# Shaping a minibinder against DinB

A glycine, the only residue without a side chain, lies on a helix just beyond a pair of tyrosines in the putative damage-inducible protein DinB from bacteria. This surface was the binding site considered for a 79-residue minibinder.

Target sequence: MSSVSELSKRFREVMLDGLWIANTNFKDQLSDVSWEQAVAKVDSLNTIAMLTFHIHYYIAGIINVFEGGDLEIKDQFSFDLPPIESQQQWEELLNKLWTDSEKFASLLEQIPDSTLDEVFVDEKYGTYRRNIDGMIEHGYYHLGQITLMKKLFEKQINISTP

Starting binder: NFFDFDVDVSGMSRNKLKALAIYEMDSLADSREYPGASYDDFKELAQQLEDLFDNADDNEELFKGAKEIFDDFRDEYSQ

Predicted complex (target, then binder):
């Protein structure tokens, strides 16, 4: 298995269909979240919807580079989630995340292994390998936050419902 | 508990260390060893971790801070 195939498999594990490390993935965790839960606030913590938008924002930014564009990621915009006021709007965001996760993995599989050690856009961003590894790690961190948010909502519901 | 081990975290990815801390909190939230801890206590624990993540200067500080947060929680709410 090539290095890009291993990285693509690891990316799929966190986003779509894996269990290893987190014992879950984004798709499994978000598929049973209602839009009301997705926008629910817990104190000053980011909502599930904000985290979902955030991870997609970075995935889409790296896809643009894979397609020959510039890196147009700006951290100040990474939480500019448009209002979600319906289950349909929430499901549209989720479908965009799944579509672009599949696209990310597919494009990564097409990259020659030698590209992994090449400069990603600019020397200050390091290599393709560093940025793809970073995306996977970034995914696991936010997956953990989402899993935790869901558990807090479960505890709140249990207290309210005898 | 990862945070009870004597581990050199200086070379670890910061996002990986954050994930380990979140998964430890998840474990505490699932445990039945802390019957005195309320929903609000777990919310406070989550907020303490996020504040640590925002303010820690390096992985050593993050590791020590997380360990302290978890140890304080266990001391407060265990029998």
């Amino acid at each position: 298995m090539s290095s890009v195939s291993e990285l693509s498999k690891r990316f799929r594990e966190v986003m779509l269909d894996g269990l290893w490390i987190a014992n879950t993935n984004f798709k499994d965790q978000l598929s049973d979240v209602s839009w009301e839960q997705a926008v629910a606030k817990v104190d000053s913590l980011n909502t599930i919807a904000m985290l979902t938008f955030h991870i997609h924002y970075y995935i889409a930014g790296i896809i643009n580079v894979f397609e020959g564009g510039d890196l147009e990621i700006k951290d100040q915009f990474s939480f500019d989630l448009p209002p979600i006021e319906s289950q349909q709007q929430w499901e549209e965001l989720l479908n965009k995340l799944w579509t672009d996760s599949e696209k990310f993995a597919s494009l990564l599989e097409q990259i020659p292994d030698s590209t992994l050690d090449e400069v990603f856009v600019d020397e200050k961003y390091g290599t393709y390998r560093r940025n793809i590894d970073g995306m996977i790690e970034h995914g696991y961190y936010h997956l953990g936050q989402i899993t935790l948010m869901k558990k807090l909502f479960e505890k709140q519901i249990n207290i309210s419902t005898p | 508990n990862f945070f009870d081990f004597d581990v050199d975290v200086s070379g670890m990815s910061r996002n990986k260390l954050k994930a380990l801390a979140i998964y430890e909190m998840d474990s505490l939230a699932d445990s039945r060893e802390y019957p005195g801890a309320s929903y609000d206590d777990f919310k406070e624990l989550a907020q303490q971790l996020e504040d640590l993540f925002d303010n820690a200067d390096d992985n050593e500080e993050l590791f020590k801070g997380a360990k302290e947060i978890f140890d304080d929680f266990r001391d407060e709410y265990s029998q």

All structures and binding effects described here were computed, and none was measured. Each candidate was made from the running best and compared with it, beginning with a design that had no reliable predicted pose. Substitutions were always in the binder, and residues numbered above 79 always belong to the target.

## 1. Positions 18, 23 and 42

Changing lysine 18 to tryptophan and tyrosine 23 to leucine in helix 1, with phenylalanine 42 to aspartate in helix 2, was predicted to destabilize the complex. Neither design docked convincingly, so contacts could not explain the difference.

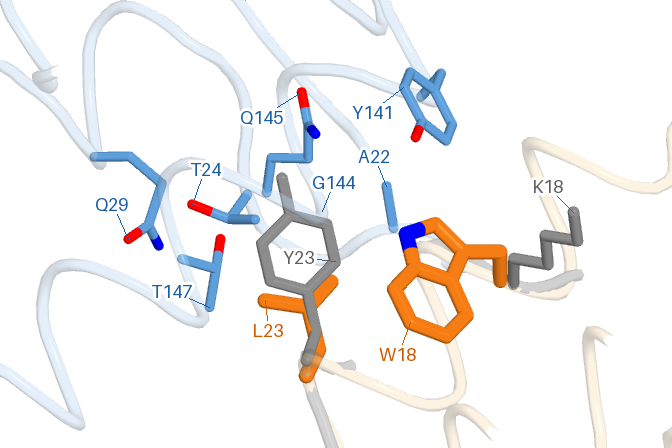
Tyrosine 23 to leucine and lysine 18 to tryptophan near target Ala22, Tyr141 and Gly144, with the old binder laid onto the new pose (old side chains gray, new orange, target blue). In every panel, a dashed line is a polar contact in that particular model; the discussion ignores those that don't recur across predictions.

## 2. Position 30

Aspartate 30 to glutamate, in helix 1, was also predicted to be destabilizing. The side chain grew longer and kept its charge, but the pose remained too uncertain to interpret.

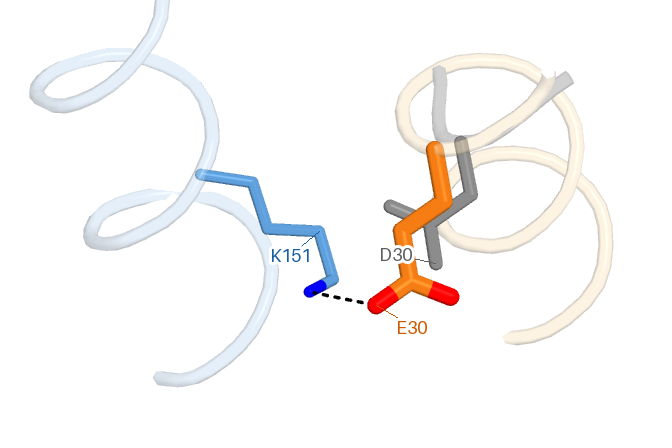
Aspartate 30 to glutamate, with target Lys151.

## 3. Positions 13, 30 and 47

This candidate combined serine 13 to histidine in a loop, aspartate 30 to glutamate, and glutamine 47 to histidine in helix 2. Predicted stability fell. Again no trustworthy pose offered a reason, and the starting design remained the running best.

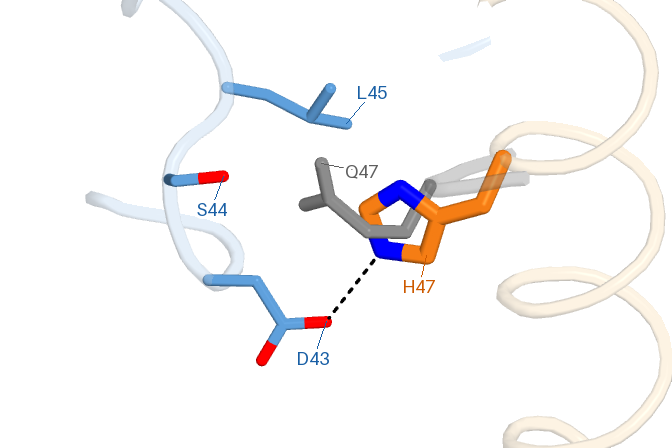
Glutamine 47 to histidine, with target Asp43, Ser44 and Leu45.

## 4. Positions 22, 23 and 50

Together, isoleucine 22 to leucine, tyrosine 23 to phenylalanine and glutamate 50 to tyrosine were predicted to stabilize the complex greatly, and a well-defined pose emerged. On binder helix 1, Leu22 packed against Tyr141, Gly144 and Gln145, while Phe23 met target Ala22, Tyr140 and Gly144. From helix 2, Tyr50 reached target Leu45, Gln145 and Leu148.

A glycine leaves room on a helix surface, and the two nonpolar side chains plausibly filled the space over Gly144. No substitution could be credited alone, and all three were carried forward.

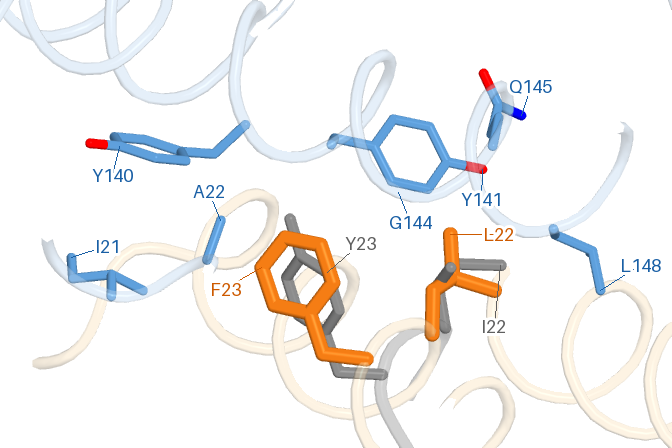
Tyrosine 23 to phenylalanine and isoleucine 22 to leucine, with target Ala22, Tyr140, Tyr141 and Gly144.

## 5. Position 50

Tyrosine 50 to histidine was predicted to destabilize the complex. The smaller, more polar ring still touched target Leu45 but lost Gln145 and Leu148. A new hydrogen bond from binder Gln47 to target Ser44 apparently did not repay the lost packing.

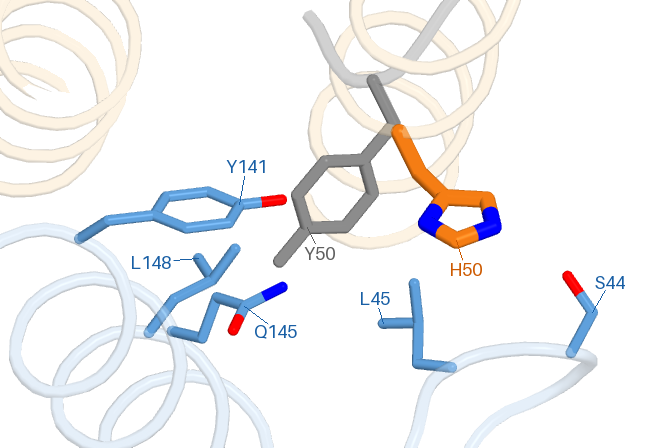
Tyrosine 50 to histidine, with target Leu45, Gln145 and Leu148.

## 6. Position 23

A large predicted destabilization followed the substitution of phenylalanine 23 to arginine. The ring had rested on target Ala22, Tyr140 and Gly144, whereas the new candidate had no dependable pose. This largely nonpolar patch probably could not accommodate a charge.

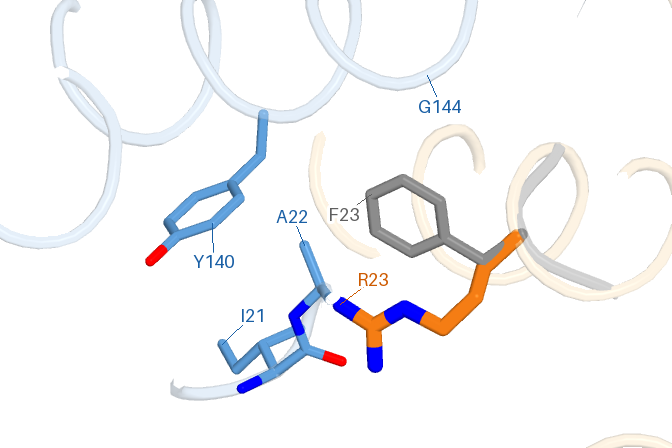
Phenylalanine 23 to arginine near target Ala22, Tyr140 and Gly144, with the variant laid onto the earlier design's pose.

## 7. Position 13

Serine 13 to leucine was predicted to destabilize the complex severely. The loop serine had packed against Glu137 and hydrogen-bonded to it, and with leucine the binder no longer docked reliably. A small hydroxyl group likely suited the carboxylate better than a bulky hydrocarbon did.

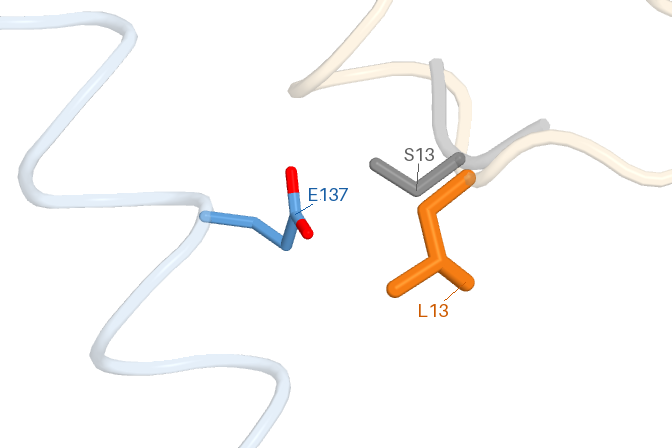
Serine 13 to leucine, with target Glu137.

## 8. Position 23

With phenylalanine 23 to leucine, the complex was predicted to be less stable. Leucine only grazed target Ile21, giving up the ring's contacts with target Ala22, Tyr140 and Gly144. Binder Asp26 and Asp30 gained packing against Lys151, but Asn15 lost Tyr141 and Tyr50 lost Leu148. Nonpolar character alone seemed insufficient without the ring's reach.

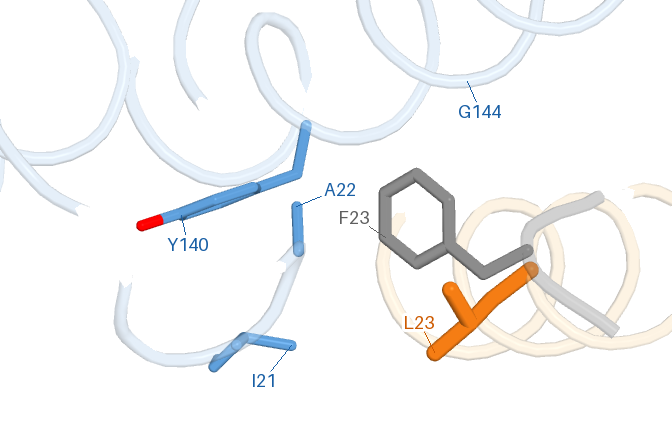
Phenylalanine 23 to leucine, with target Ile21, Ala22, Tyr140 and Gly144.

## 9. Positions 16, 22 and 23

Lysine 16 to arginine, leucine 22 to isoleucine and phenylalanine 23 to tyrosine, all in helix 1, jointly lowered predicted stability. Arg16 lacked even the lysine's glancing contact with target Ile21, and Ile22 held Tyr141 and Gly144 but lost Gln145. Tyr23 stayed on target Ala22 and Gly144 and hydrogen-bonded to the backbone of Tyr140. Binder Ser13 and Asn15 also lost packing, so the cost could not be assigned to one substitution.

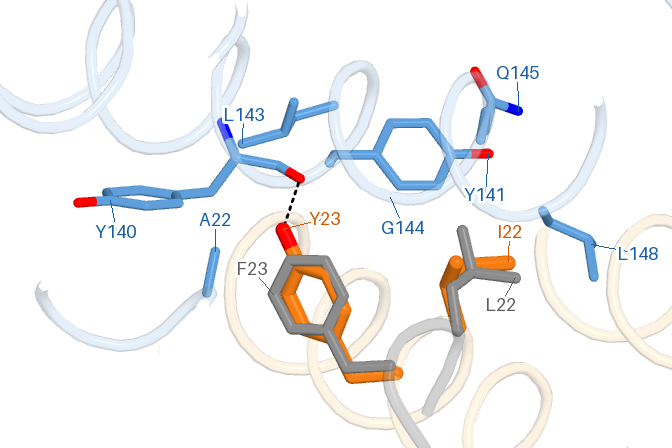
Phenylalanine 23 to tyrosine and leucine 22 to isoleucine, with target Tyr140, Tyr141, Gly144 and Gln145.

## 10. Position 39

Tyrosine 39 to leucine, in helix 2, was predicted to destabilize the complex. The tyrosine had spanned Leu152, Lys155, Gln156 and Ile159, of which leucine kept only Leu152 and Gln156. The salt bridge from binder Lys43 to target Asp43 also disappeared. The broad ring probably helped seat this helix.

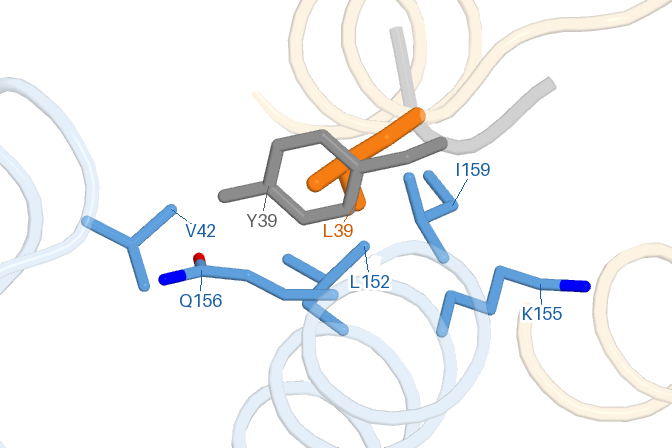
Tyrosine 39 to leucine, with target Leu152, Lys155, Gln156 and Ile159.

## 11. Position 13

The prediction for serine 13 to lysine was a less stable complex. Lysine replaced the hydrogen bond to Glu137 with salt bridges to Asp133 and Glu137, so contacts alone did not explain the loss. Exposed salt bridges often yield little, because the charges must shed water and a flexible side chain must be held still.

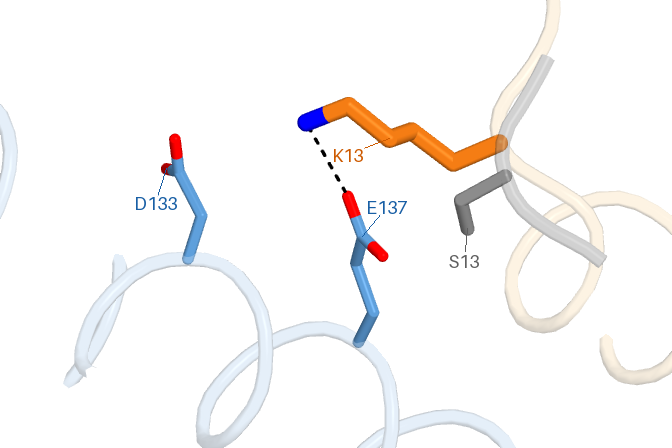
Serine 13 to lysine, with target Asp133 and Glu137.

## 12. Position 50

Tyrosine 50 to lysine was predicted to be strongly destabilizing. The ring's packing on target Leu45, Gln145 and Leu148 gave way to an uncertain pose. Taken with the histidine result, this suggested that the leucine-lined surface preferred a large, uncharged ring.

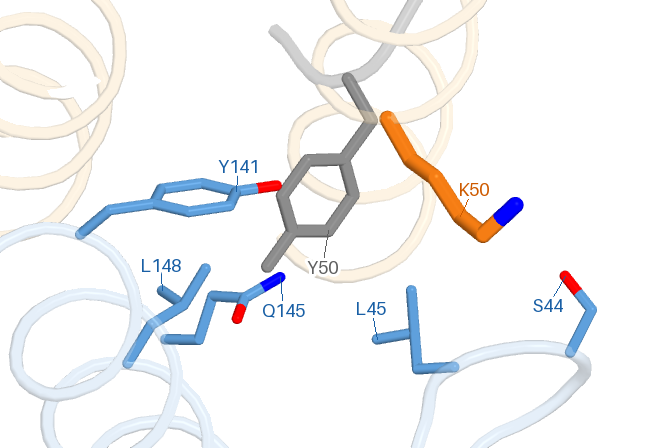
Tyrosine 50 to lysine, with target Leu45, Gln145 and Leu148.

## 13. Position 16

Lysine 16 to isoleucine was predicted to stabilize the complex substantially. Where lysine had merely brushed target Ile21, isoleucine packed against Glu137 and Tyr140. Covering the tyrosine with a compact nonpolar group probably supplied the gain, even though binder Asp30 now lay near the like charge of Glu154. Ile16 joined the running best.

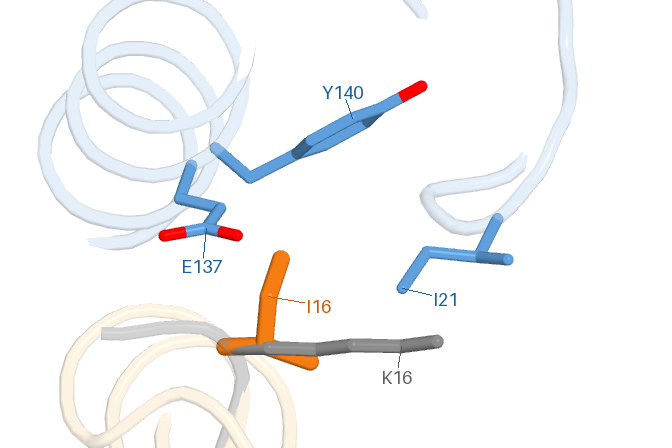
Lysine 16 to isoleucine, with target Ile21, Glu137 and Tyr140.

## 14. Positions 18, 23 and 53

A candidate with lysine 18 to arginine, phenylalanine 23 to glutamine and phenylalanine 53 to glycine was predicted to destabilize the complex. Arg18 kept its packing on Tyr141 and added a hydrogen bond to it. However, Gln23 lost Gly144 and only skimmed target Ile21 and Ala22, while Gly53, in helix 2, lost contact with Tyr141. Removing both rings likely outweighed the new bond, although their effects were not separated.

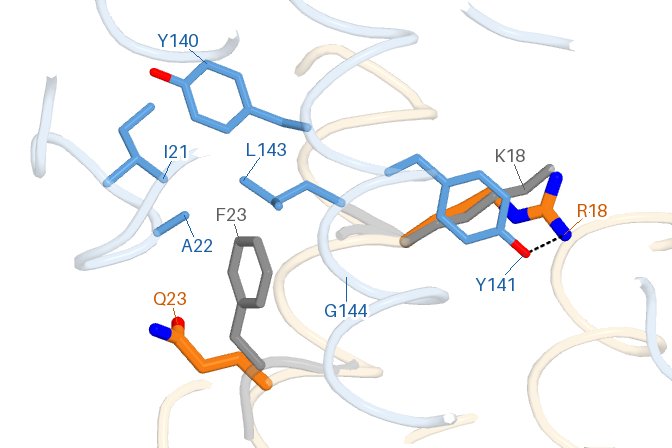
Phenylalanine 23 to glutamine and lysine 18 to arginine, with target Ile21, Ala22, Tyr141 and Gly144.

## 15. Position 26

Predicted stability rose with aspartate 26 to alanine, in helix 1. Alanine gave up a salt bridge to Lys151 but still packed on Thr147. Binder Phe23 gained Leu143 and Thr147, and Leu20 reached target Ile21, although Ala46 and Tyr50 lost Leu148 and Ala29 lost Lys151. The small, helix-favoring residue may have let helix 1 settle more snugly. This candidate became the running best.

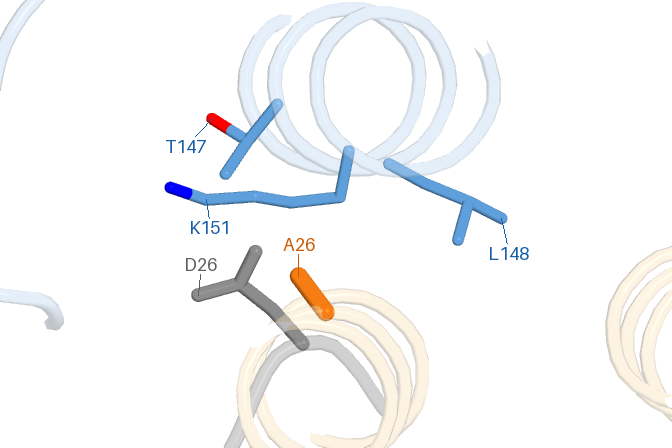
Aspartate 26 to alanine, with target Thr147, Leu148 and Lys151.

## 16. Position 23

Phenylalanine 23 to tryptophan was predicted to destabilize the complex. The larger ring kept target Ile21, Ala22 and Gly144 but traded Leu143 and Thr147 for Tyr140. Binder Leu20 and Ala26 lost their contacts too, suggesting that the extra bulk displaced neighboring parts of the helix.

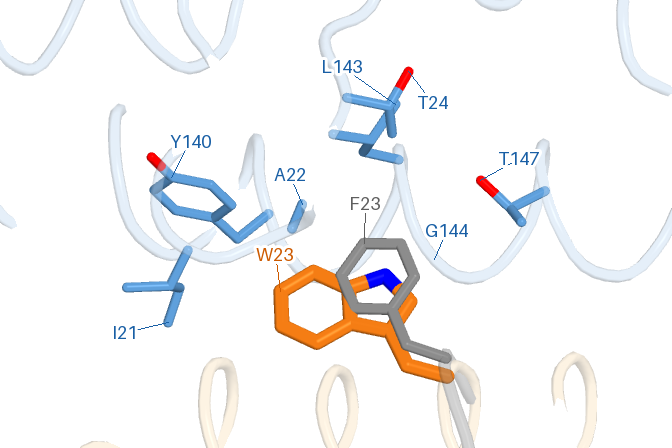
Phenylalanine 23 to tryptophan, with target Tyr140, Leu143, Gly144 and Thr147.

## 17. Positions 16, 22 and 71

Isoleucine 16 to lysine, leucine 22 to isoleucine and aspartate 71 to glutamate were together predicted to destabilize the complex sharply. Lys16 lost the packing on Glu137 and Tyr140, Ile22 lost Gln145, and binder Asn15, Leu20 and Ala26 also lost contacts. Position 71, in helix 3, made no lasting contact with either residue. Given candidate 13, the return of lysine probably accounted for much of the loss.

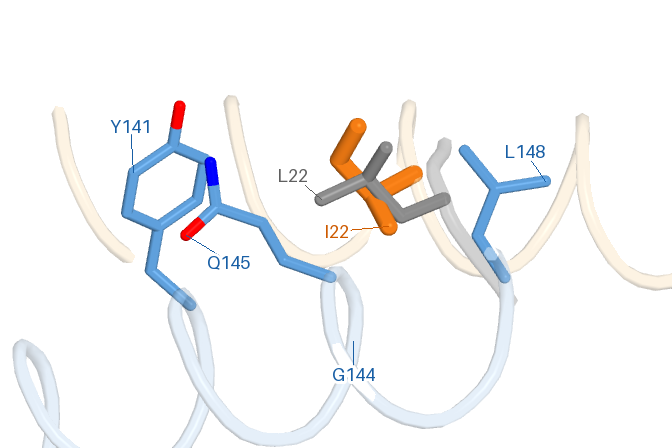
Leucine 22 to isoleucine, with target Tyr141, Gly144, Gln145 and Leu148.

## The resulting design

Candidate 15 was the best overall, carrying Ile16, Leu22, Phe23, Ala26 and Tyr50. Its interface was modelled with confidence, and its complex was predicted to be far more stable than that of the starting design.

Final binder: NFFDFDVDVSGMSRNILKALALFEMASLADSREYPGASYDDFKELAQQLYDLFDNADDNEELFKGAKEIFDDFRDEYSQ

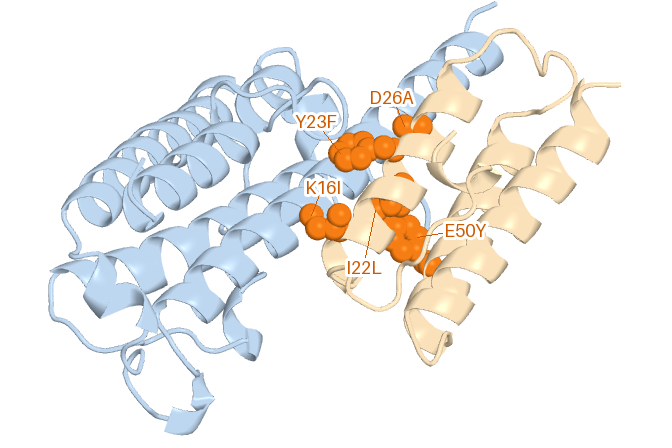
The whole final complex, with the target pale blue, the binder pale orange and side chains that differ from the start as orange spheres.

## What this target wants from a binder

The predictions favored nonpolar side chains of the right size along binder helix 1. Phe23 lay over Gly144, and smaller, larger or charged replacements all fared worse. Ile16 covered Tyr140, and Ala26 was preferred to aspartate beside Thr147. Leu22 packed on Tyr141, Gly144 and Gln145, though its contribution was never isolated.

On helix 2, the predictions favored tyrosine at position 39, across Leu152 to Ile159, and at position 50, against target Leu45 and Gln145. In the loop, they preferred a small hydrogen-bonding serine at position 13, facing Glu137.

They argued against charges at positions 16, 23 and 50, against shrinking the interface rings, and against leucine or lysine at position 13. An added salt bridge or hydrogen bond was no guarantee of improvement, and close packing was the better guide to predicted stability.